User: The target is a DNA-binding HxlR family transcriptional regulator from Methanococcus maripaludis: MILKLINKKHVKEILYLLNSADELYFAEICKNIPEAHNGSINRTLQELYDFKMVSKREEGTTKLSKTFYSISILGMESLKFYELEEKLEEKYCTNGPII

The starting nanobody, numbered sequentially along its chain, is: QVQLVESGGGLVQVGGSLRLSCVVSGSIFRYVTIGWYRQAPGKRREMVADINKDGSTEYAGSVKGRFTISRDNAKKTSYLQMNNVKPEDTGVYYCRLKFYRSYWGQGTQVTVSS

The two are predicted to dock like this:
């Protein structure tokens, strides 16, 4: 279920990061979300891949490979949930975000 | 953790020039838009300039032709060159990094004196 997945820890950061970059390998993703453990990032990327929100490709030898991730169309469209949440909260739930 | 530190503010005479710097901690810098905003006492914070990851820029009408925003990805730094400053340019200047949320620096004071 899309809403359950996009509310999981670090999913928002990962999707926004991949939407900003054409393609990143695993270590680059971890570097840009320093508050998260690499194991947590890896599990989250696998869930996003299984749900078709990210794509991956392998590069390198069978024993030493890099996995590259990119956001899918479903992943890009899913960002609209975060945008709507922000708009609704700004309009109806607070005096507005601190700017 | 992403942190932004502005510097270069101070007192400048009307018609003078000043260069502000914003140093960003974190490799995310090259993937995001960096902006400069300003806030005068009693007024809302307003956009001054943005620079996108591809180098394209956008300016508020009030500063266009006088201010130039730039970025240096190697130094993770954005610059705001302020030329021909006016009294209305007085305020606290903030650097903004837009990621999944906005990150802000502490601000640097610019005071334009006649």
């Amino acid at each position: 279920m899309i809403l359950k997945l996009i509310n999981k820890k670090h999913v928002k950061e990962i999707l926004y990061l991949l939407n900003s970059a054409d393609e990143l390998y695993f270590a680059e993703i971890c570097k840009n979300i320093p508050e998260a453990h690499n194991g947590s990032i890896n599990r989250t990327l696998q869930e996003l891949y299984d749900f078709k929100m990210v794509s991956k490709r392998e590069e390198g030898t069978t024993k030493l490979s890099k996995t590259f991730y990119s956001i899918s169309i479903l992943g890009m469209e899913s960002l609209k949930f975060y945008e709507l949440e922000e708009k609704l909260e700004e309009k109806y739930c607070t005096n507005g975000p601190i700017i | 953790q992403v942190q932004l530190v502005e510097s270069g503010g101070g007192l400048v005479q009307v018609g003078g020039s000043l260069r502000l710097s914003c140093v960003v901690s974190g490799s995310i810098f090259r993937y995001v838009t960096i902006g400069w905003y300003r806030q005068a006492p009693g007024k809302r914070r307003e956009m001054v300039a943005d620079i996108n990851k591809d180098g394209s820029t956008e300016y508020a009408g009030s500063v266009k032709g006088r201010f130039t925003i730039s970025r240096d990805n190697a130094k993770k730094t954005s610059y705001l060159q302020m030329n021909n400053v006016k009294p209305e340019d007085t305020g606290v200047y903030y650097c903004r990094l837009k990621f999944y949320r906005s990150y802000w620096g502490q601000g640097t004071q610019v005071t334009v004196s006649s």

Expert: All structures and binding effects here are computational predictions, not measurements.

User: The first step is Y100W in the binder's CDR3. The starting design has no reliable pose, so Tyr100 has no known contacts. Is predicted binding up, down or flat?

Expert: Flat. The variant cannot be placed reliably either, so a larger ring alone seems insufficient. The starting design remains the incumbent.

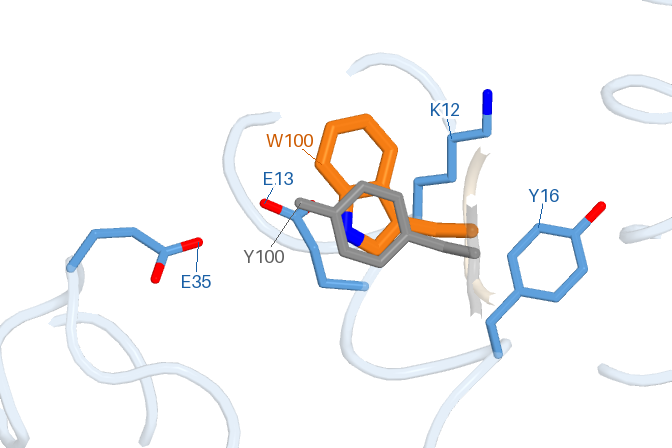
Y100W near target Lys12, Glu13 and Tyr16, with the old side chain gray, the new one orange and target residues blue. Dashes in these pictures mark polar contacts in a single prediction; a bond that most other predictions lack is treated as absent in the text.

User: What happens to predicted affinity when I28L in CDR1 and N52T in CDR2 accompany Y100W? None of the old residues has known contacts.

Expert: Affinity rises in the model, and this becomes the incumbent. Binder Leu28 rests against target Asn32, Trp100 lies against Glu13 and Tyr16 on a target helix, and binder Thr52 finds no consistent partner. The two loops may steady each other's hold, but this step cannot apportion credit.

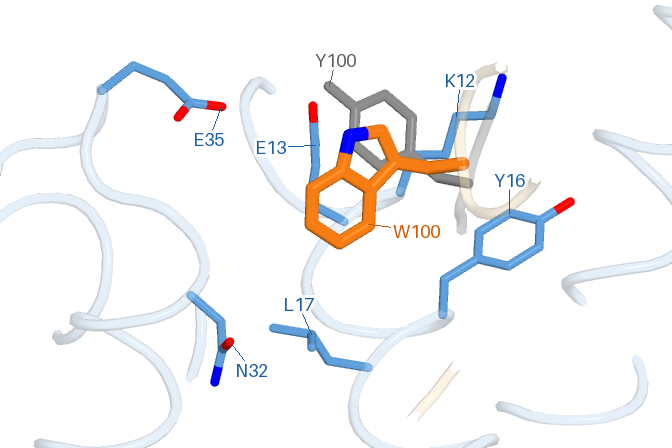
Y100W near target Glu13, Tyr16 and Asn32.

User: Binder Phe99, in CDR3, covers target Tyr16, Leu17 and Ser20. Is the design predicted to be a worse binder after F99L?

Expert: Yes, far worse, and the pose becomes uncertain. Leucine is hydrophobic but smaller, so this incumbent may depend on the ring's wider coverage.

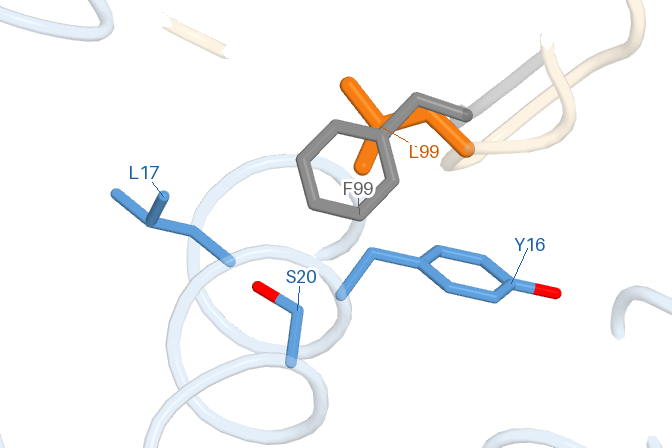
F99L near target Tyr16, Leu17 and Ser20.

User: Binder Trp100 touches target Glu13 and Tyr16. Is reverting it with W100Y a predicted upgrade?

Expert: No, it's a large downgrade, with no dependable pose. Tryptophan therefore matters alongside Leu28 and Thr52, although it did not suffice alone. Its broader ring probably buries more of the target helix.

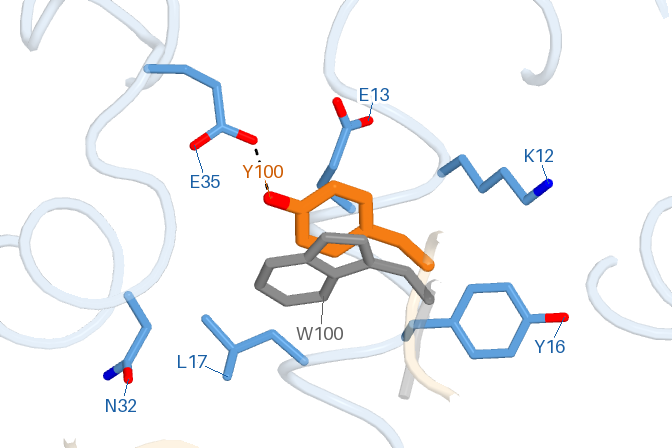
W100Y near target Lys12, Glu13 and Tyr16.

User: In CDR1, Ser27 hydrogen-bonds to target Asn32 and Leu28 leans on it. In CDR2, Lys53 touches target Ser20. With S27N, L28F and K53A, would the modelled binder hold on more firmly?

Expert: No, less firmly, and its placement is unclear. Larger side chains may crowd target Asn32, and alanine lacks lysine's reach, but their effects cannot be separated.

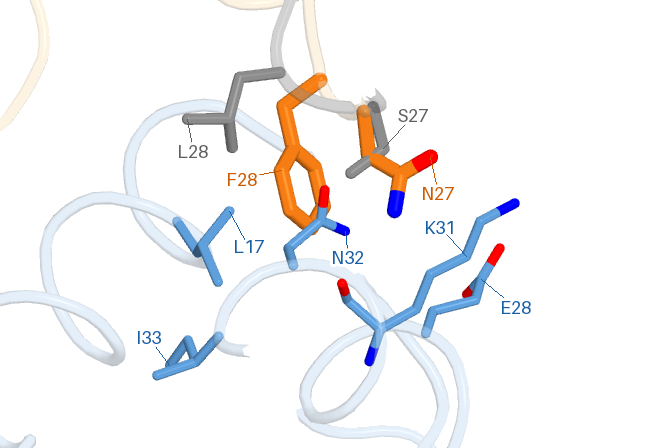
L28F and S27N, laid onto the incumbent's pose, near target Lys31, Asn32 and Ile33.

User: Binder Tyr31, in CDR1, sits against target Leu17, Ser20 and Ala21, with its backbone hydrogen-bonded to Ser20. Does Y31L make the binder stickier in the prediction?

Expert: No, less sticky, and no clear pose emerges. Leucine keeps the backbone groups, so the loss likely comes from removing the broad ring where the target helix meets a loop.

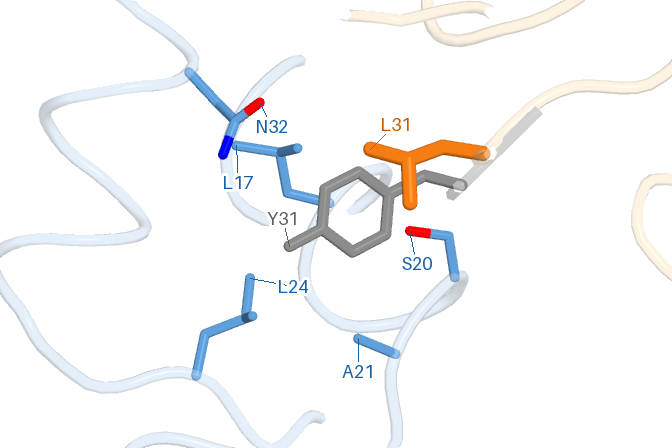
Y31L near target Leu17, Ser20 and Ala21.

User: Binder Lys53 rests on target Ser20. Does K53R send predicted binding up, down or leave it flat?

Expert: Down, sharply, without a trustworthy pose. The positive charge remains, so charge alone is apparently not enough. Arginine's wider tip may fit poorly here.

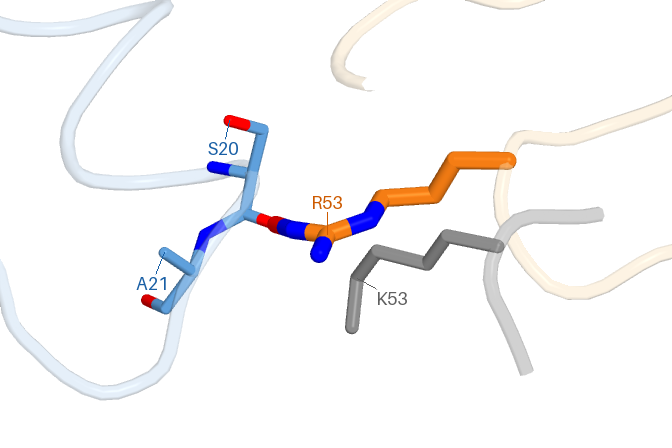
K53R near target Ser20 and Ala21.

User: Binder Tyr103, in CDR3, has no consistent contact with the target. What happens to predicted affinity with Y103W?

Expert: Affinity rises greatly in the model, making this the incumbent. Trp103 has no consistent target contact either, so contacts do not explain the gain. It might support the shape of CDR3, but that is conjecture.

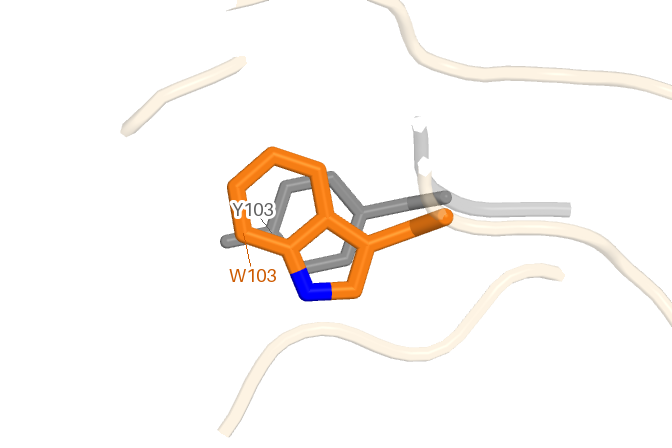
Y103W, with no target residue close enough to be drawn.

User: Binder Tyr31 still meets target Leu17, Ser20 and Ala21. In CDR3, Arg96 grazes target Glu86, and Phe99 covers target Tyr16, Leu17 and Ser20. Is predicted binding worse after Y31T, R96K and F99L?

Expert: Yes, much worse, with no reliable placement. Losing the Tyr31 ring is a plausible cause, given Y31L, but no single replacement can be blamed.

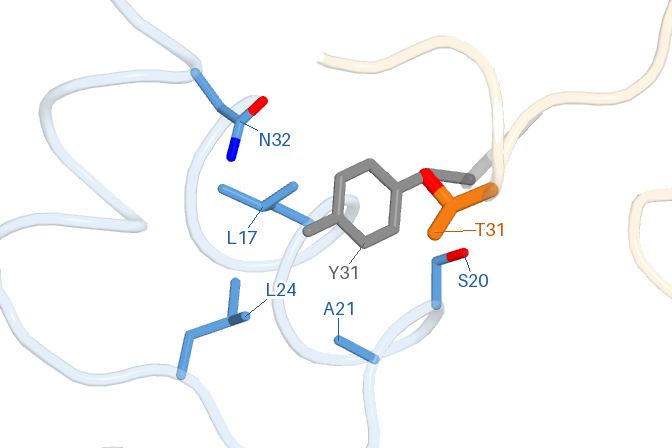
Y31T, laid onto the incumbent's pose, near target Leu17, Ser20 and Ala21.

User: Binder Leu28 touches target Asn32, and Tyr31 holds its patch around target Ser20. Trp100 now lies along target Lys12, Glu13 and Tyr16, with a backbone hydrogen bond to Lys12. Are L28I, Y31N and W100L together a predicted upgrade?

Expert: No, they are a steep downgrade, and the pose is unresolved. Both aromatic side chains give way to smaller ones, probably sacrificing buried surface. The part played by isoleucine is unknown.

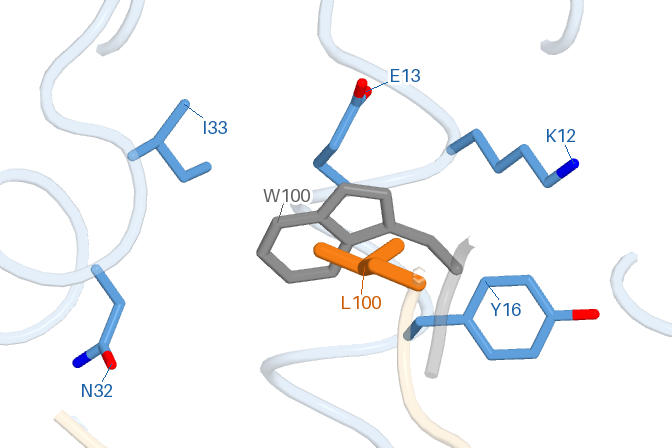
W100L near target Lys12, Glu13 and Tyr16.

User: Next come L28Y, K53N and F99T. Binder Leu28 meets target Asn32, Lys53 touches target Ser20 and hydrogen-bonds to its backbone, and Phe99 spans target Tyr16, Leu17 and Ser20. Would the modelled grip be firmer?

Expert: No, far less firm, and the model settles on no pose. Tyrosine may be too bulky, asparagine too short, or threonine too small and polar. Any of these could contribute.

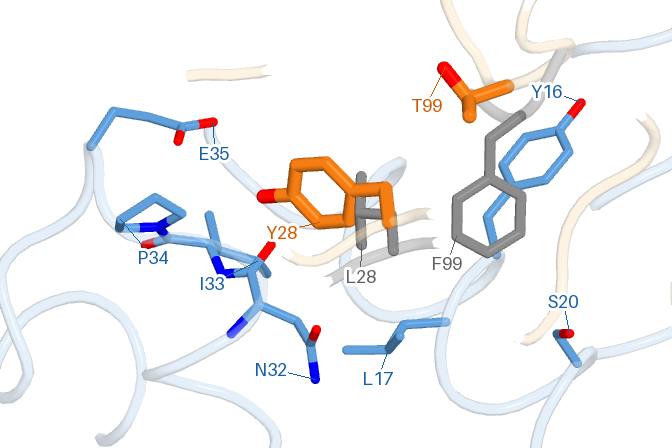
L28Y and F99T, laid onto the incumbent's pose, near target Tyr16, Leu17, Ser20 and Asn32.

User: Binder Leu28 sits by target Asn32, while Tyr31 and Phe99 share target Leu17 and Ser20. Do L28H, Y31D and F99Y make the binder stickier in the prediction?

Expert: No, much less sticky, with an uncertain pose. All three add polarity, and burying a charged aspartate beside target Leu17 could be especially costly, though that effect is not isolated.

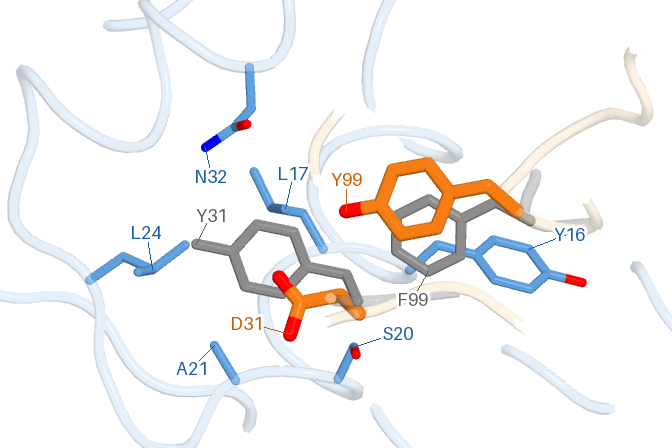
Y31D and F99Y, laid onto the incumbent's pose, near target Tyr16, Leu17, Ser20 and Ala21.

User: Y31L returns, now with Trp103 present, again replacing the ring that contacts target Leu17, Ser20 and Ala21. Is predicted binding up, down or flat?

Expert: Down, by a lot. Binder Leu31 touches only target Ser20, and the backbone hydrogen bond is gone. Binder Trp100 picks up target Leu17, but that apparently cannot make up for tyrosine's coverage.

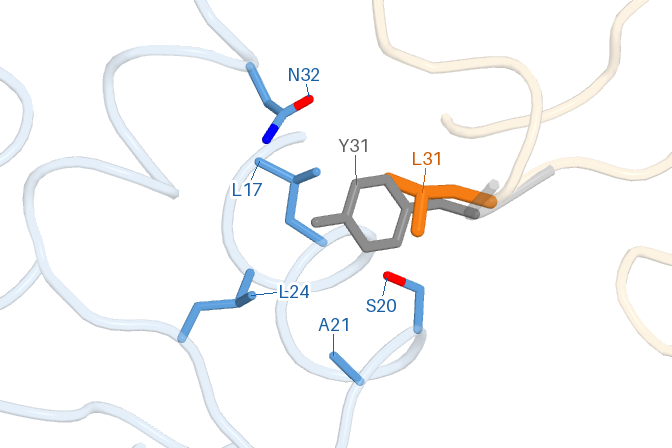
Y31L near target Leu17, Ser20 and Ala21.

User: F99L also returns on its own, with Trp103 present. Binder Phe99 touches target Tyr16, Leu17 and Ser20. What happens to predicted affinity?

Expert: Affinity rises in the model, and Leu99 joins the incumbent. It touches only target Tyr16, so added contact is not the explanation. The same replacement was far worse before Y103W, the only difference between the two backgrounds. Perhaps Trp103 steadies CDR3 enough for a smaller side chain to fit well.

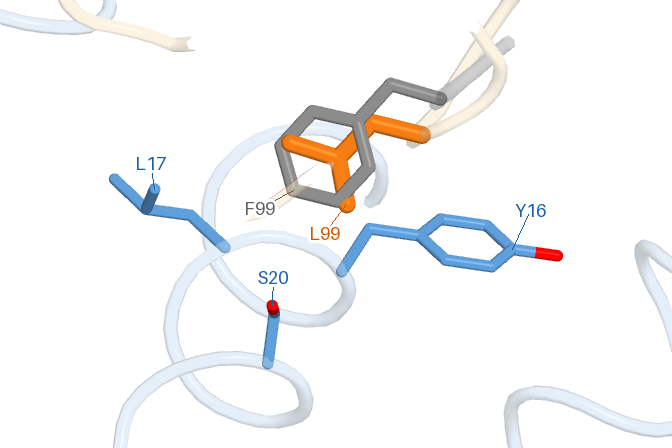
F99L near target Tyr16, Leu17 and Ser20.

User: Binder Tyr31 retains its contacts with target Leu17, Ser20 and Ala21. Is the design predicted to be a worse binder after Y31H?

Expert: Yes, it is worse. His31 touches target Leu17, Ser20 and Leu24 and hydrogen-bonds to Ser20, while binder Arg30 gains a salt bridge to target Glu28. However, the contact with target Ala21 disappears, as does the bond from binder Lys53 to the target's Ser20 backbone. The smaller, more polar ring seems only a partial substitute.

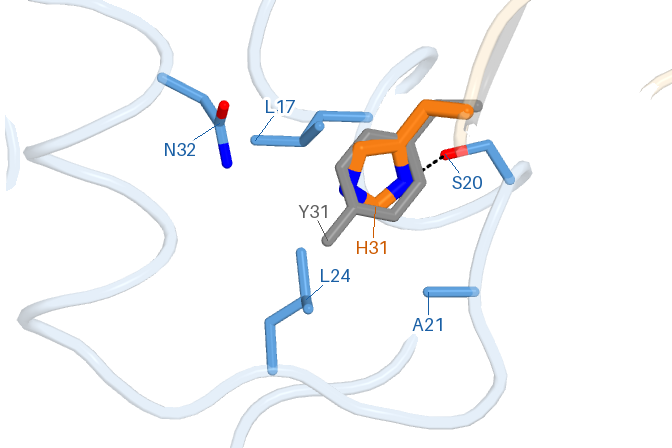
Y31H near target Leu17, Ser20, Ala21 and Leu24.

User: Binder Ser27 hydrogen-bonds to target Asn32, Arg30 in CDR1 has no steady partner, and Leu99 rests on target Tyr16. Is combining S27L, R30Y and L99G a predicted upgrade?

Expert: No, it's a major downgrade, with no credible pose. Leucine cannot make serine's side-chain hydrogen bond, and glycine removes the packing at position 99 and may loosen CDR3. The individual costs remain unknown.

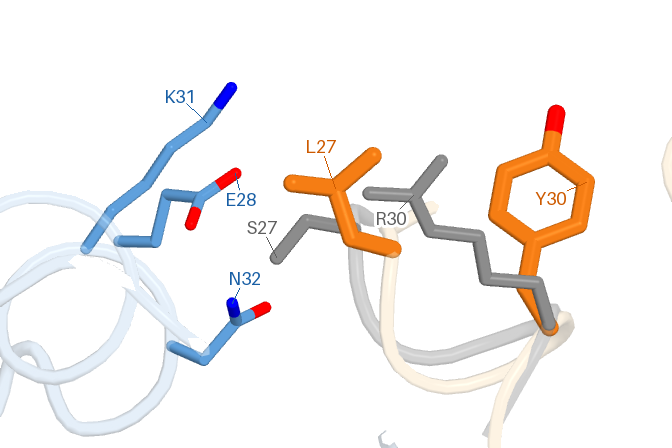
S27L and R30Y, laid onto the incumbent's pose, near target Glu28, Lys31 and Asn32.

User: Y31N alone replaces the binder's ring over target Leu17, Ser20 and Ala21. Would the modelled binder hold on more firmly?

Expert: No, far less firmly, and the pose shifts. Binder Asn31 touches target Asn19 and hydrogen-bonds to its side chain and backbone. Binder Leu28 moves onto target Leu17 and Ser20, and binder Phe29 forms a backbone-to-backbone bond with that serine. Binder Ser27 and Leu28 release target Asn32, and Lys53 loses its bond to the target's Ser20 backbone. This suggests tyrosine keeps CDR1 in register, which new hydrogen bonds do not compensate for.

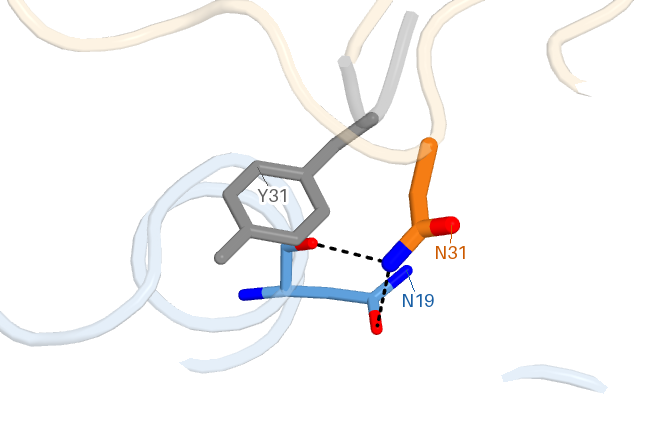
Y31N near target Asn19, with the old binder laid onto the variant's pose.

User: Does Y31S, at that same patch of target Leu17, Ser20 and Ala21, make the binder stickier in the prediction?

Expert: No, far less sticky, and it cannot be placed with confidence. Serine offers a hydroxyl without the ring, presumably leaving the patch uncovered.

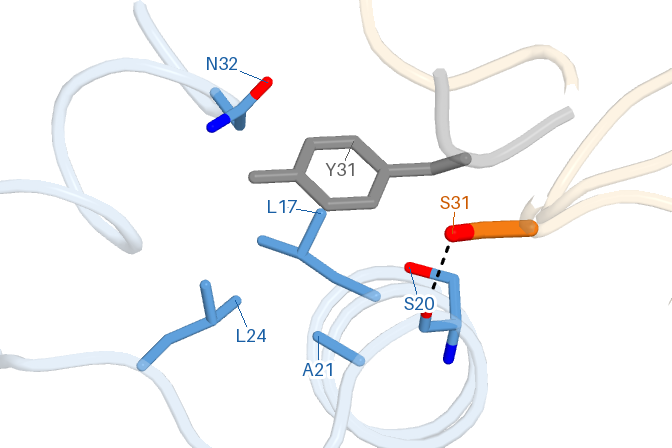
Y31S near target Leu17, Ser20 and Ala21.

User: Binder Trp100 lies against target Lys12, Glu13 and Tyr16. With Leu99 and Trp103 present, does W100Y take predicted binding up, down or leave it flat?

Expert: Down. Tyr100 keeps target Glu13 and Tyr16 and hydrogen-bonds to the backbone of target Asn32, while binder Leu99 gains target Leu17. The contact with target Lys12 is lost, so tryptophan's larger surface again seems preferable.

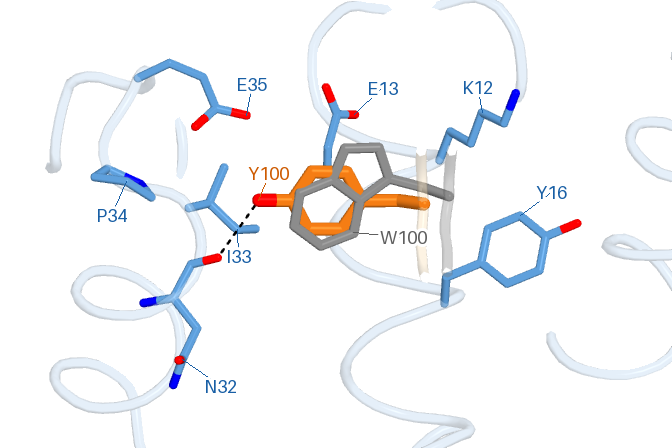
W100Y near target Lys12, Glu13, Tyr16 and Asn32.

User: Which design is best overall?

Expert: The incumbent carrying I28L, N52T, F99L, Y100W and Y103W has a confidently modelled interface and is predicted to bind far better than the start. Its sequence is: QVQLVESGGGLVQVGGSLRLSCVVSGSLFRYVTIGWYRQAPGKRREMVADITKDGSTEYAGSVKGRFTISRDNAKKTSYLQMNNVKPEDTGVYYCRLKLWRSWWGQGTQVTVSS

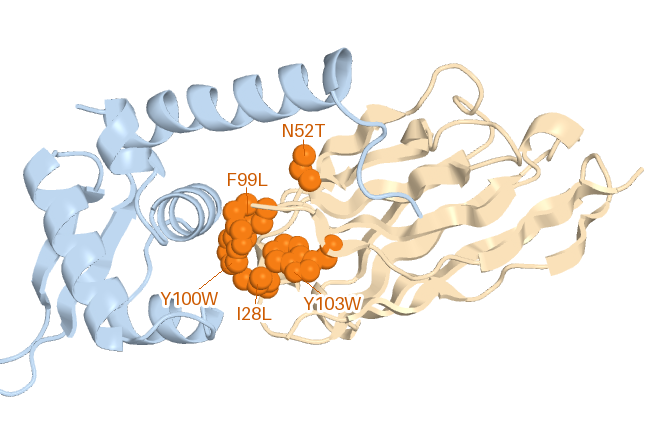
The whole final complex, with the target pale blue, the binder pale orange and side chains that differ from the start as orange spheres.

User: What does this target want from a binder?

Expert: The predictions favor broad packing along the target helix from Lys12 to Ser20. On the binder, they favor tryptophan at 100, against target Lys12, Glu13 and Tyr16, and tyrosine at 31, over target Leu17, Ser20 and Ala21. Between them, position 99 suits a hydrophobic side chain on target Tyr16, with leucine preferred only when binder Trp103 is present. That tryptophan helps greatly without any steady target contact.

Around this core, binder Lys53 bonds to the target's Ser20 backbone, and binder Ser27 and Leu28 hold target Asn32, though those two are never changed singly. Binder Lys98 forms a salt bridge with target Glu86, and framework Arg45 rests on target Ile98, both untested by replacement.

The predictions argue against arginine at binder position 53, against smaller side chains at 31 or 100, and against trading those broad rings for extra hydrogen bonds.